# Shaping a minibinder for purine nucleoside phosphorylase

The target is purine nucleoside phosphorylase, or possibly one domain of it. The site is a largely helical surface where small, nonpolar residues lie among charged side chains and exposed loops. Nothing here rests on a binding experiment: the structures and outcomes are all predictions.

Target sequence: MDSVLVSACLRGVPCRFDGRAKASAEVDAAVAGRDVVSFCPEAAGGLPTPRRPAELVGGDGHDVLDGGARVVEDTGRDVTAAFVAGAHRALAAARASGCTEALLMPRSPSCGRGAVHDGSFGGELVAGDGVTAALFERNGIRVRPAPGA

Starting binder, 92 residues: NEEEEEEKLYELFFELFKEAGESYADNPRDFYGLALAYFRHAVDTGFYDFSDEMVQLVKDFLNSQPDSDDPRIRRVKKAALEFLSLVMKNRQ

Predicted structure:
Amino acid sequence: MDSVLVSACLRGVPCRFDGRAKASAEVDAAVAGRDVVSFCPEAAGGLPTPRRPAELVGGDGHDVLDGGARVVEDTGRDVTAAFVAGAHRALAAARASGCTEALLMPRSPSCGRGAVHDGSFGGELVAGDGVTAALFERNGIRVRPAPGA
Amino acid sequence: NEEEEEEKLYELFFELFKEAGESYADNPRDFYGLALAYFRHAVDTGFYDFSDEMVQLVKDFLNSQPDSDDPRIRRVKKAALEFLSLVMKNRQ
């Protein structure tokens, strides 16, 4: 059976930093007929809902995993450890269900694929991956940004 | 509250470390990143109220690590030694 991990907020779970969900008919269509594992890495890392917005600083998710970058809330609070713990829990959940693919929230400091915010909290994007997206790619789980999000 | 979040994070990393010994052989790079993230966090926040079991896990981690030119291994070892030094200063 072919399983895919999907960011929980895209499946209607209200776990975004602002306490909202972002349910998507495009995501539902993209995973139709597959077994879905819904997962929120930020919540799994012990972060509350709601919580302050966070951005990657000093590099992307690959740099965070290598110890060269951080994840910082808009208040200056360092939440890197929570993001890394949550990413590893997401990887464990994906492996437990046999997922080789994940459909993740675009631009997120955890789930972003190909583009993430630049740490200025000014809306600017740079090329890069979020922490969970980077960990998944390193471990053979292909990450795609969710359509229509 | 911040203290509850720190206790939750401690528990998450403790469980991840216990499980990693069985799976990290295939992905040692990712285990070092996990360890580094926690050790730096503990040093940076000054949260030193750790169980003897967690302290022993960190000591066992240090003792099991090879000497290596890999900068990531050296960074995680340095962070773990800093963590232990601060814990020892605060033990009652």

The binder lays its first two helices against the target helix that runs through A81, A85, H88 and R95. Binder helix 1 also reaches target G45, P48 and R77, while helix 2 meets target D66, R138 and N139. Each mutant is built from, and compared with, the best design so far, called the reference.

## Helices 1 and 2 against the target

The first mutant, L9→Y with R29→Y, is predicted to be deleterious. Binder L9 rests on target A81 and A82; tyrosine keeps A82 and trades A81 for a hydrogen bond to target R77. Binder Y29 gives up the arginine's salt bridge to target D66. Either change could be responsible, and the starting design remains the reference.

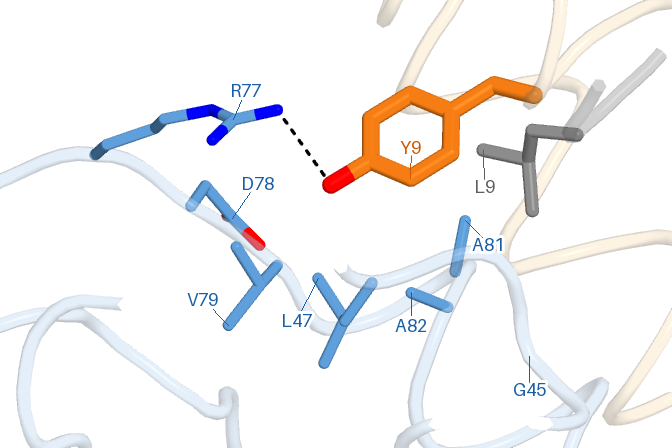
L9→Y near target R77, A81 and A82, with the old side chain in gray, the new one in orange and target residues in blue. These views use one predicted model apiece and draw its polar contacts as dashes; the description keeps to bonds found in a majority of the models.

With A37→N and Y38→M, predicted affinity is higher. Binder N37 keeps the alanine's contact with target V84 and adds a hydrogen bond to the backbone of target V64. Position 38 makes no lasting contact either way. The new bond is a plausible cause, although the changes are not tested separately. Both enter the reference.

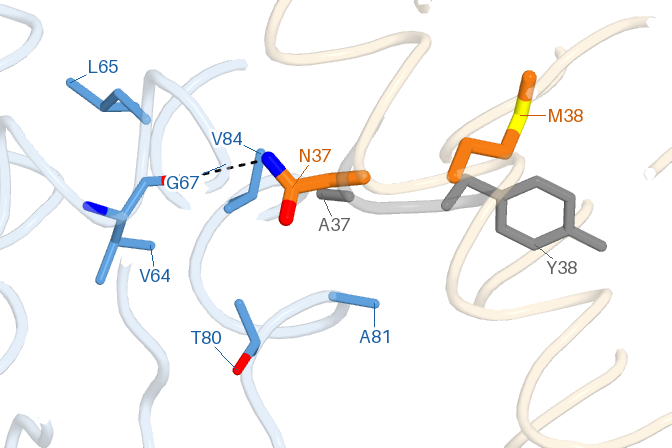
A37→N and Y38→M, shown with target V64, A81 and V84.

The mutant carrying S23→F and Q65→L is superior by the score. Binder S23 offers only a backbone hydrogen bond to target R95. Phenylalanine retains it and settles against target L91, A92 and R95, probably burying nonpolar surface. Binder loop position 65 stays off the target, though an indirect effect is possible. Both changes are carried forward.

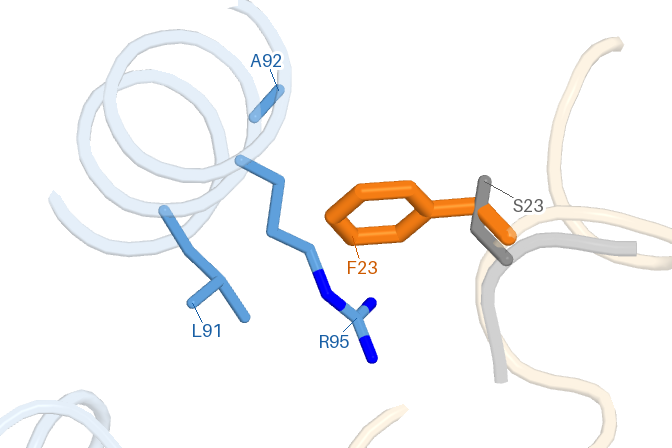
S23→F beside target L91, A92 and R95.

## The polar edges around target R77 and N139

Combining E15→W with N27→D makes the modelled interaction much weaker. The tryptophan reaches target H88 and R89, where glutamate had no stable contact, but binder D27 loses the asparagine's hydrogen bond to target N139. Binder E2, E5 and L9 also lose packing, which suggests that the bulky ring may shift helix 1.

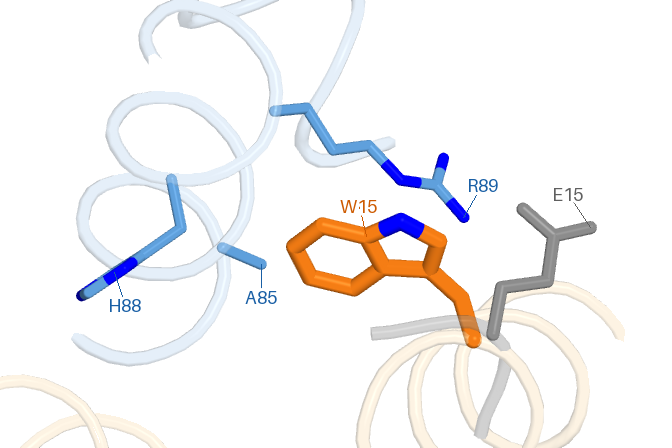
E15→W next to target A85, H88 and R89.

E5→S together with N27→Y lowers predicted affinity. Binder E5 lies against target P48 and forms a salt bridge with target R77, and the short, uncharged serine does neither. Binder Y27 only grazes target R95 and N139, without the former hydrogen bond. Neither change is kept.

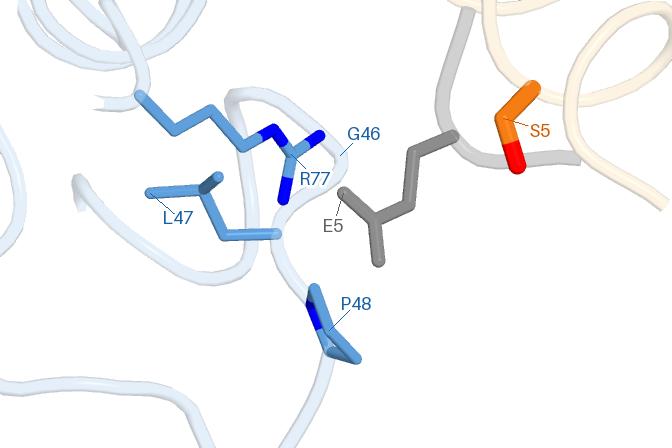
E5→S with target P48 and R77.

The pair F23→W and D30→Q is predicted to be strongly deleterious. Binder D30 touches target L135, pairs with the charge of R138 and hydrogen-bonds to N139; glutamine preserves only the hydrogen bond. Binder W23 holds on to target A92 but leaves L91 and R95, so a larger ring does not necessarily cover more of a patch.

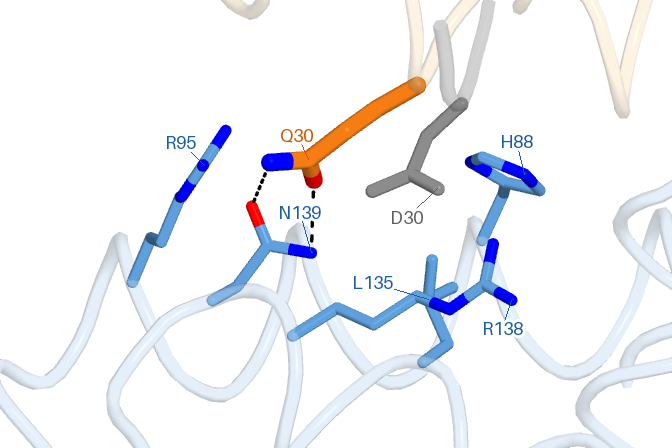
D30→Q among target L135, R138 and N139.

At the same positions, F23→V and D30→K give a mutant that is far inferior by the score. Valine no longer reaches the target. Lysine still touches target N139, but forfeits the R138 salt bridge and brings a positive charge near target R95, where repulsion is likely. Binder Y24 and N27 also lose their hydrogen bonds to the target.

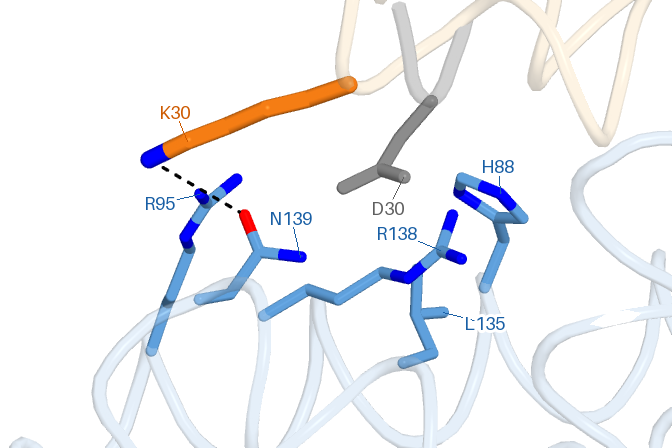
D30→K with target R95, R138 and N139.

## The central helix and its flanks

L12→I with F13→L is predicted to be beneficial. Binder I12 meets target G45 and R89, just as leucine did. Binder L13 now sits on target A85, where phenylalanine had no persistent contact, and binder Y24 gains target L91. A better fit between the helices may explain the result, which comes despite the loss of binder N27's hydrogen bond to target N139. This mutant becomes the reference.

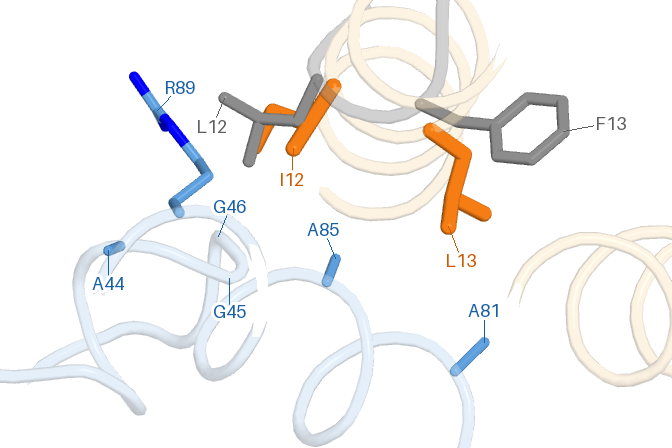
L12→I and F13→L, shown with target G45, A85 and R89.

The modelled interaction gets weaker with F23→E and N37→A. Glutamate merely brushes target R95, so its opposite charge seems a poor substitute for the ring's packing. Binder A37 touches target A81 and V84, but its methyl group cannot hydrogen-bond to the V64 backbone. The reference keeps F23 and N37.

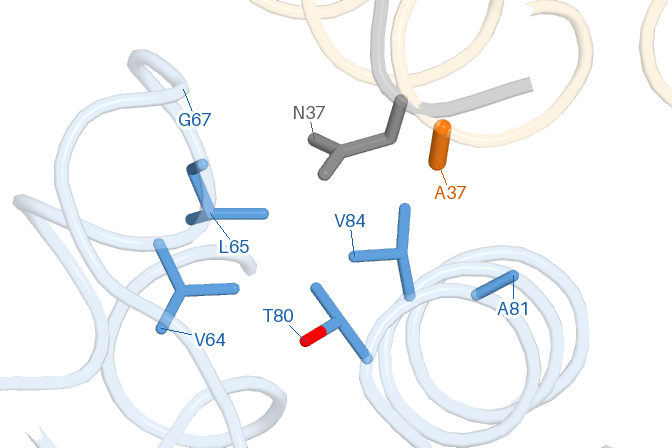
N37→A near target V64, A81 and V84.

Making R29→F and R40→Q together is predicted to be roughly neutral. Binder position 29 loses its salt bridge to target D66, and position 40 its hydrogen bond to the backbone of target G67. R29 also sits near the like charge of target R138, so removing it may relieve some repulsion. Neither arginine looks essential, but the reference is unchanged.

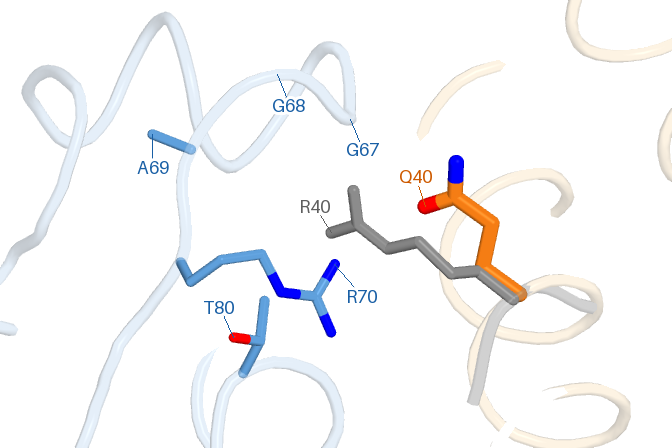
R40→Q beside target G67 and R70.

L9→K plus R29→V is inferior by the score. Binder K9 keeps target A82, leaves A81 and places its charge near target R77. Binder V29 hardly reaches target D66 or R138, and binder N37 loses its hydrogen bond. A new salt bridge from binder E6 to target R77 apparently does not compensate.

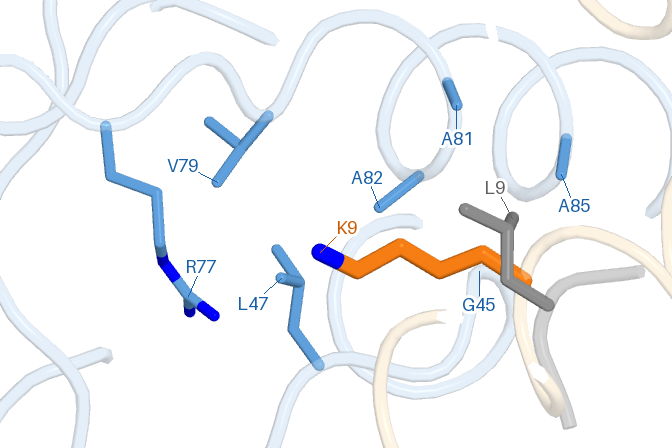
L9→K with target R77, A81 and A82.

For L13→F with N37→A, predicted affinity is lower. Both restore starting residues. This time binder F13 contacts target A81 and A85, while A37 retains target V84 without the bond to the V64 backbone. That again suggests the asparagine is useful, though salt bridges from binder E2 and R29 disappear too.

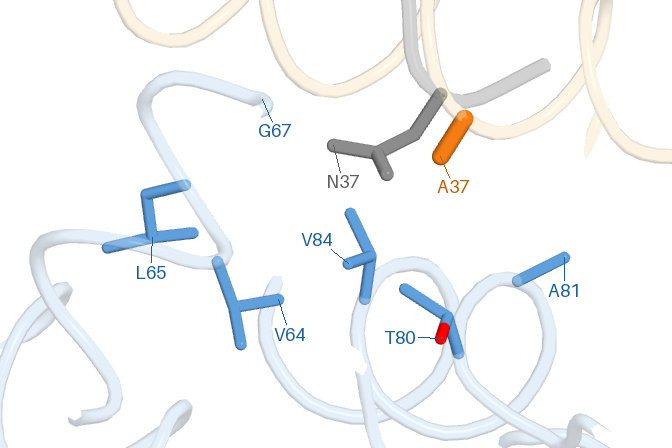
N37→A, shown with target V64, T80 and V84.

## Around target R138 and R77

E6→Q and D30→L are together predicted to be deleterious. Binder E6 only skims target R77, so glutamine has little contact to lose. Binder L30 fits against target L135 and R138 but can form neither the aspartate's salt bridge nor its hydrogen bond to N139. Packing alone seems insufficient here.

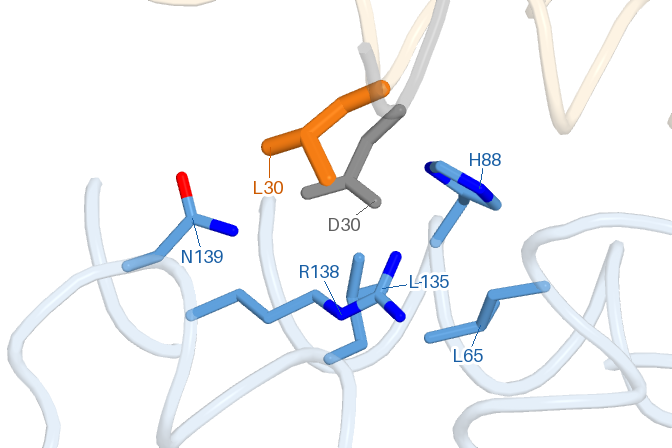
D30→L among target L135, R138 and N139.

The charge reversals E5→K and R29→E weaken the modelled interaction. Binder K5 loses the salt bridge to target R77 and is left with a glancing touch on P48. Binder E29 has no settled target partner. Since losing R29 is tolerated in an earlier mutant, position 5 is the likelier cause, though an acid near target D66 could also be costly.

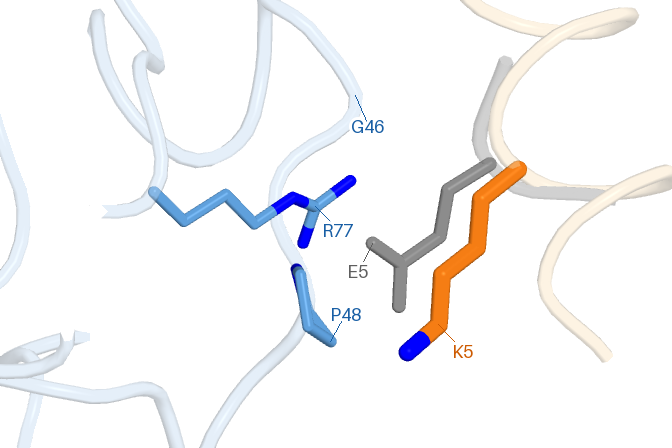
E5→K near target G46, P48 and R77.

## Along the face of helix 1

With E2→D and L13→Y, predicted affinity is about the same. The shorter aspartate loses binder E2's packing and salt bridge with target R77. Binder Y13 keeps target A85, adds contact with A81 and hydrogen-bonds to that residue's backbone. Gain and loss may cancel, or both may be small. The reference stays as it is.

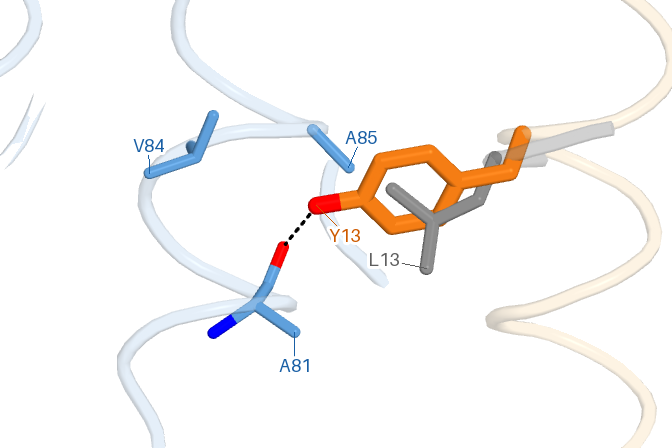
L13→Y beside target A81, V84 and A85.

A mutant with E2→K and L9→Y is inferior by the score. Binder K2 no longer pairs with target R77, and Y9 exchanges target A81 for G46 while keeping A82. Every replacement tried for L9 gives up its A81 contact, suggesting that leucine suits this spot, although each comes with a second change.

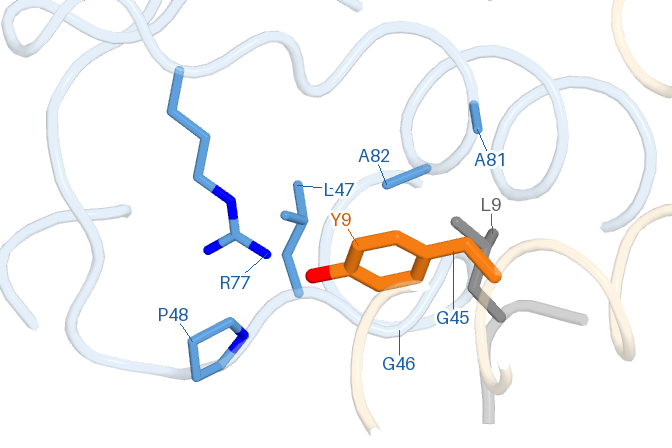
L9→Y with target G46, A81 and A82.

Pairing L13→F with F23→S lowers predicted affinity. Binder F13 adds target A81 to the A85 contact, but serine leaves the target's L91, A92 and R95 patch, and binder Y24 also loses L91. Uncovering that surface is the more evident explanation.

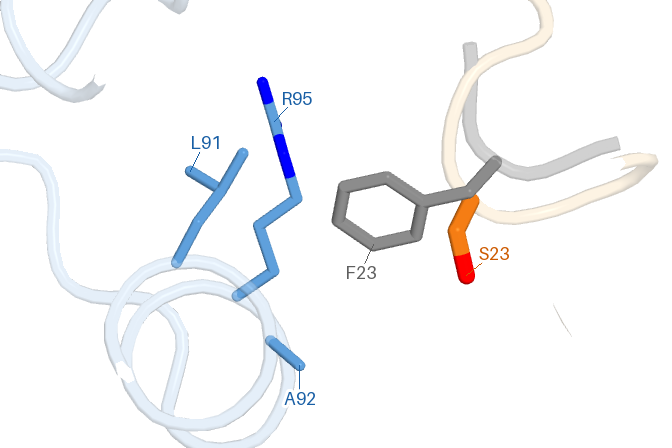
F23→S next to target L91, A92 and R95.

L16→N with L34→S is predicted to be deleterious. Binder L16 spans target A85, H88 and R89, whereas asparagine offers only a hydrogen bond to the A85 backbone. Binder S34 still touches target H88, but L13 loses A85 and E2 loses R77. New hydrogen bonds from binder N27 and N37 seem unable to repay the lost contacts.

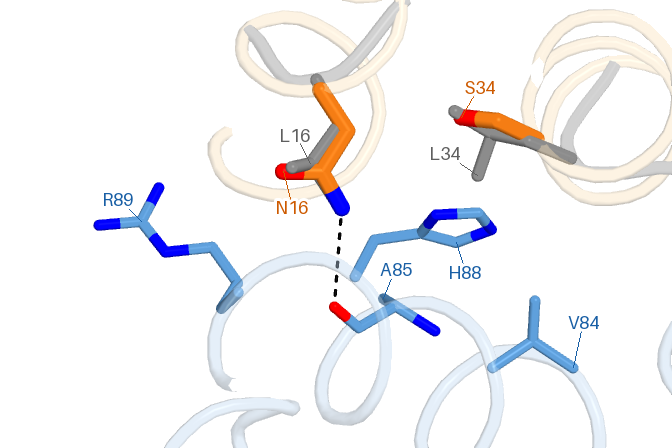
L16→N and L34→S, shown with target A85, H88 and R89.

## The whole interface

The best design overall carries L12→I, F13→L, S23→F, A37→N, Y38→M and Q65→L. It is far superior to the start by the score, and its interface is predicted with confidence.

Final sequence: NEEEEEEKLYEILFELFKEAGEFYADNPRDFYGLALNMFRHAVDTGFYDFSDEMVQLVKDFLNSLPDSDDPRIRRVKKAALEFLSLVMKNRQ

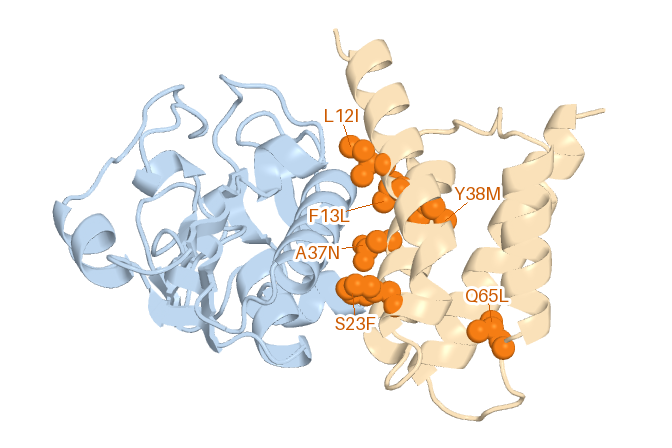
The final complex, with the target in pale blue, the binder in pale orange and side chains that differ from the start as orange spheres.

Because the changes come in pairs, the preferences of single positions are inferences. The predictions favor a nonpolar stripe on binder helix 1, with L9, I12, L13 and L16 covering target G45, A81, A82, A85, H88 and R89. Further along, they favor phenylalanine at binder position 23 against target L91, A92 and R95, while binder Y24 and L34 rest on target H88.

Around this core, the predictions favor matched polar groups on the binder: glutamate at 5 for target R77, aspartate at 30 for target R138 and N139, and asparagine at 37 for the backbone of target V64. The binder's arginines at 29 and 40 appear more negotiable, and position 13 may accept tyrosine.

The predictions disfavor lysines near the target's arginines, polar replacements for the core leucines, and a larger, smaller or charged side chain in place of binder F23. The preferred binder covers the alanine-rich helix with well-fitted nonpolar side chains and meets the flanking target R77 and R138 with acidic ones.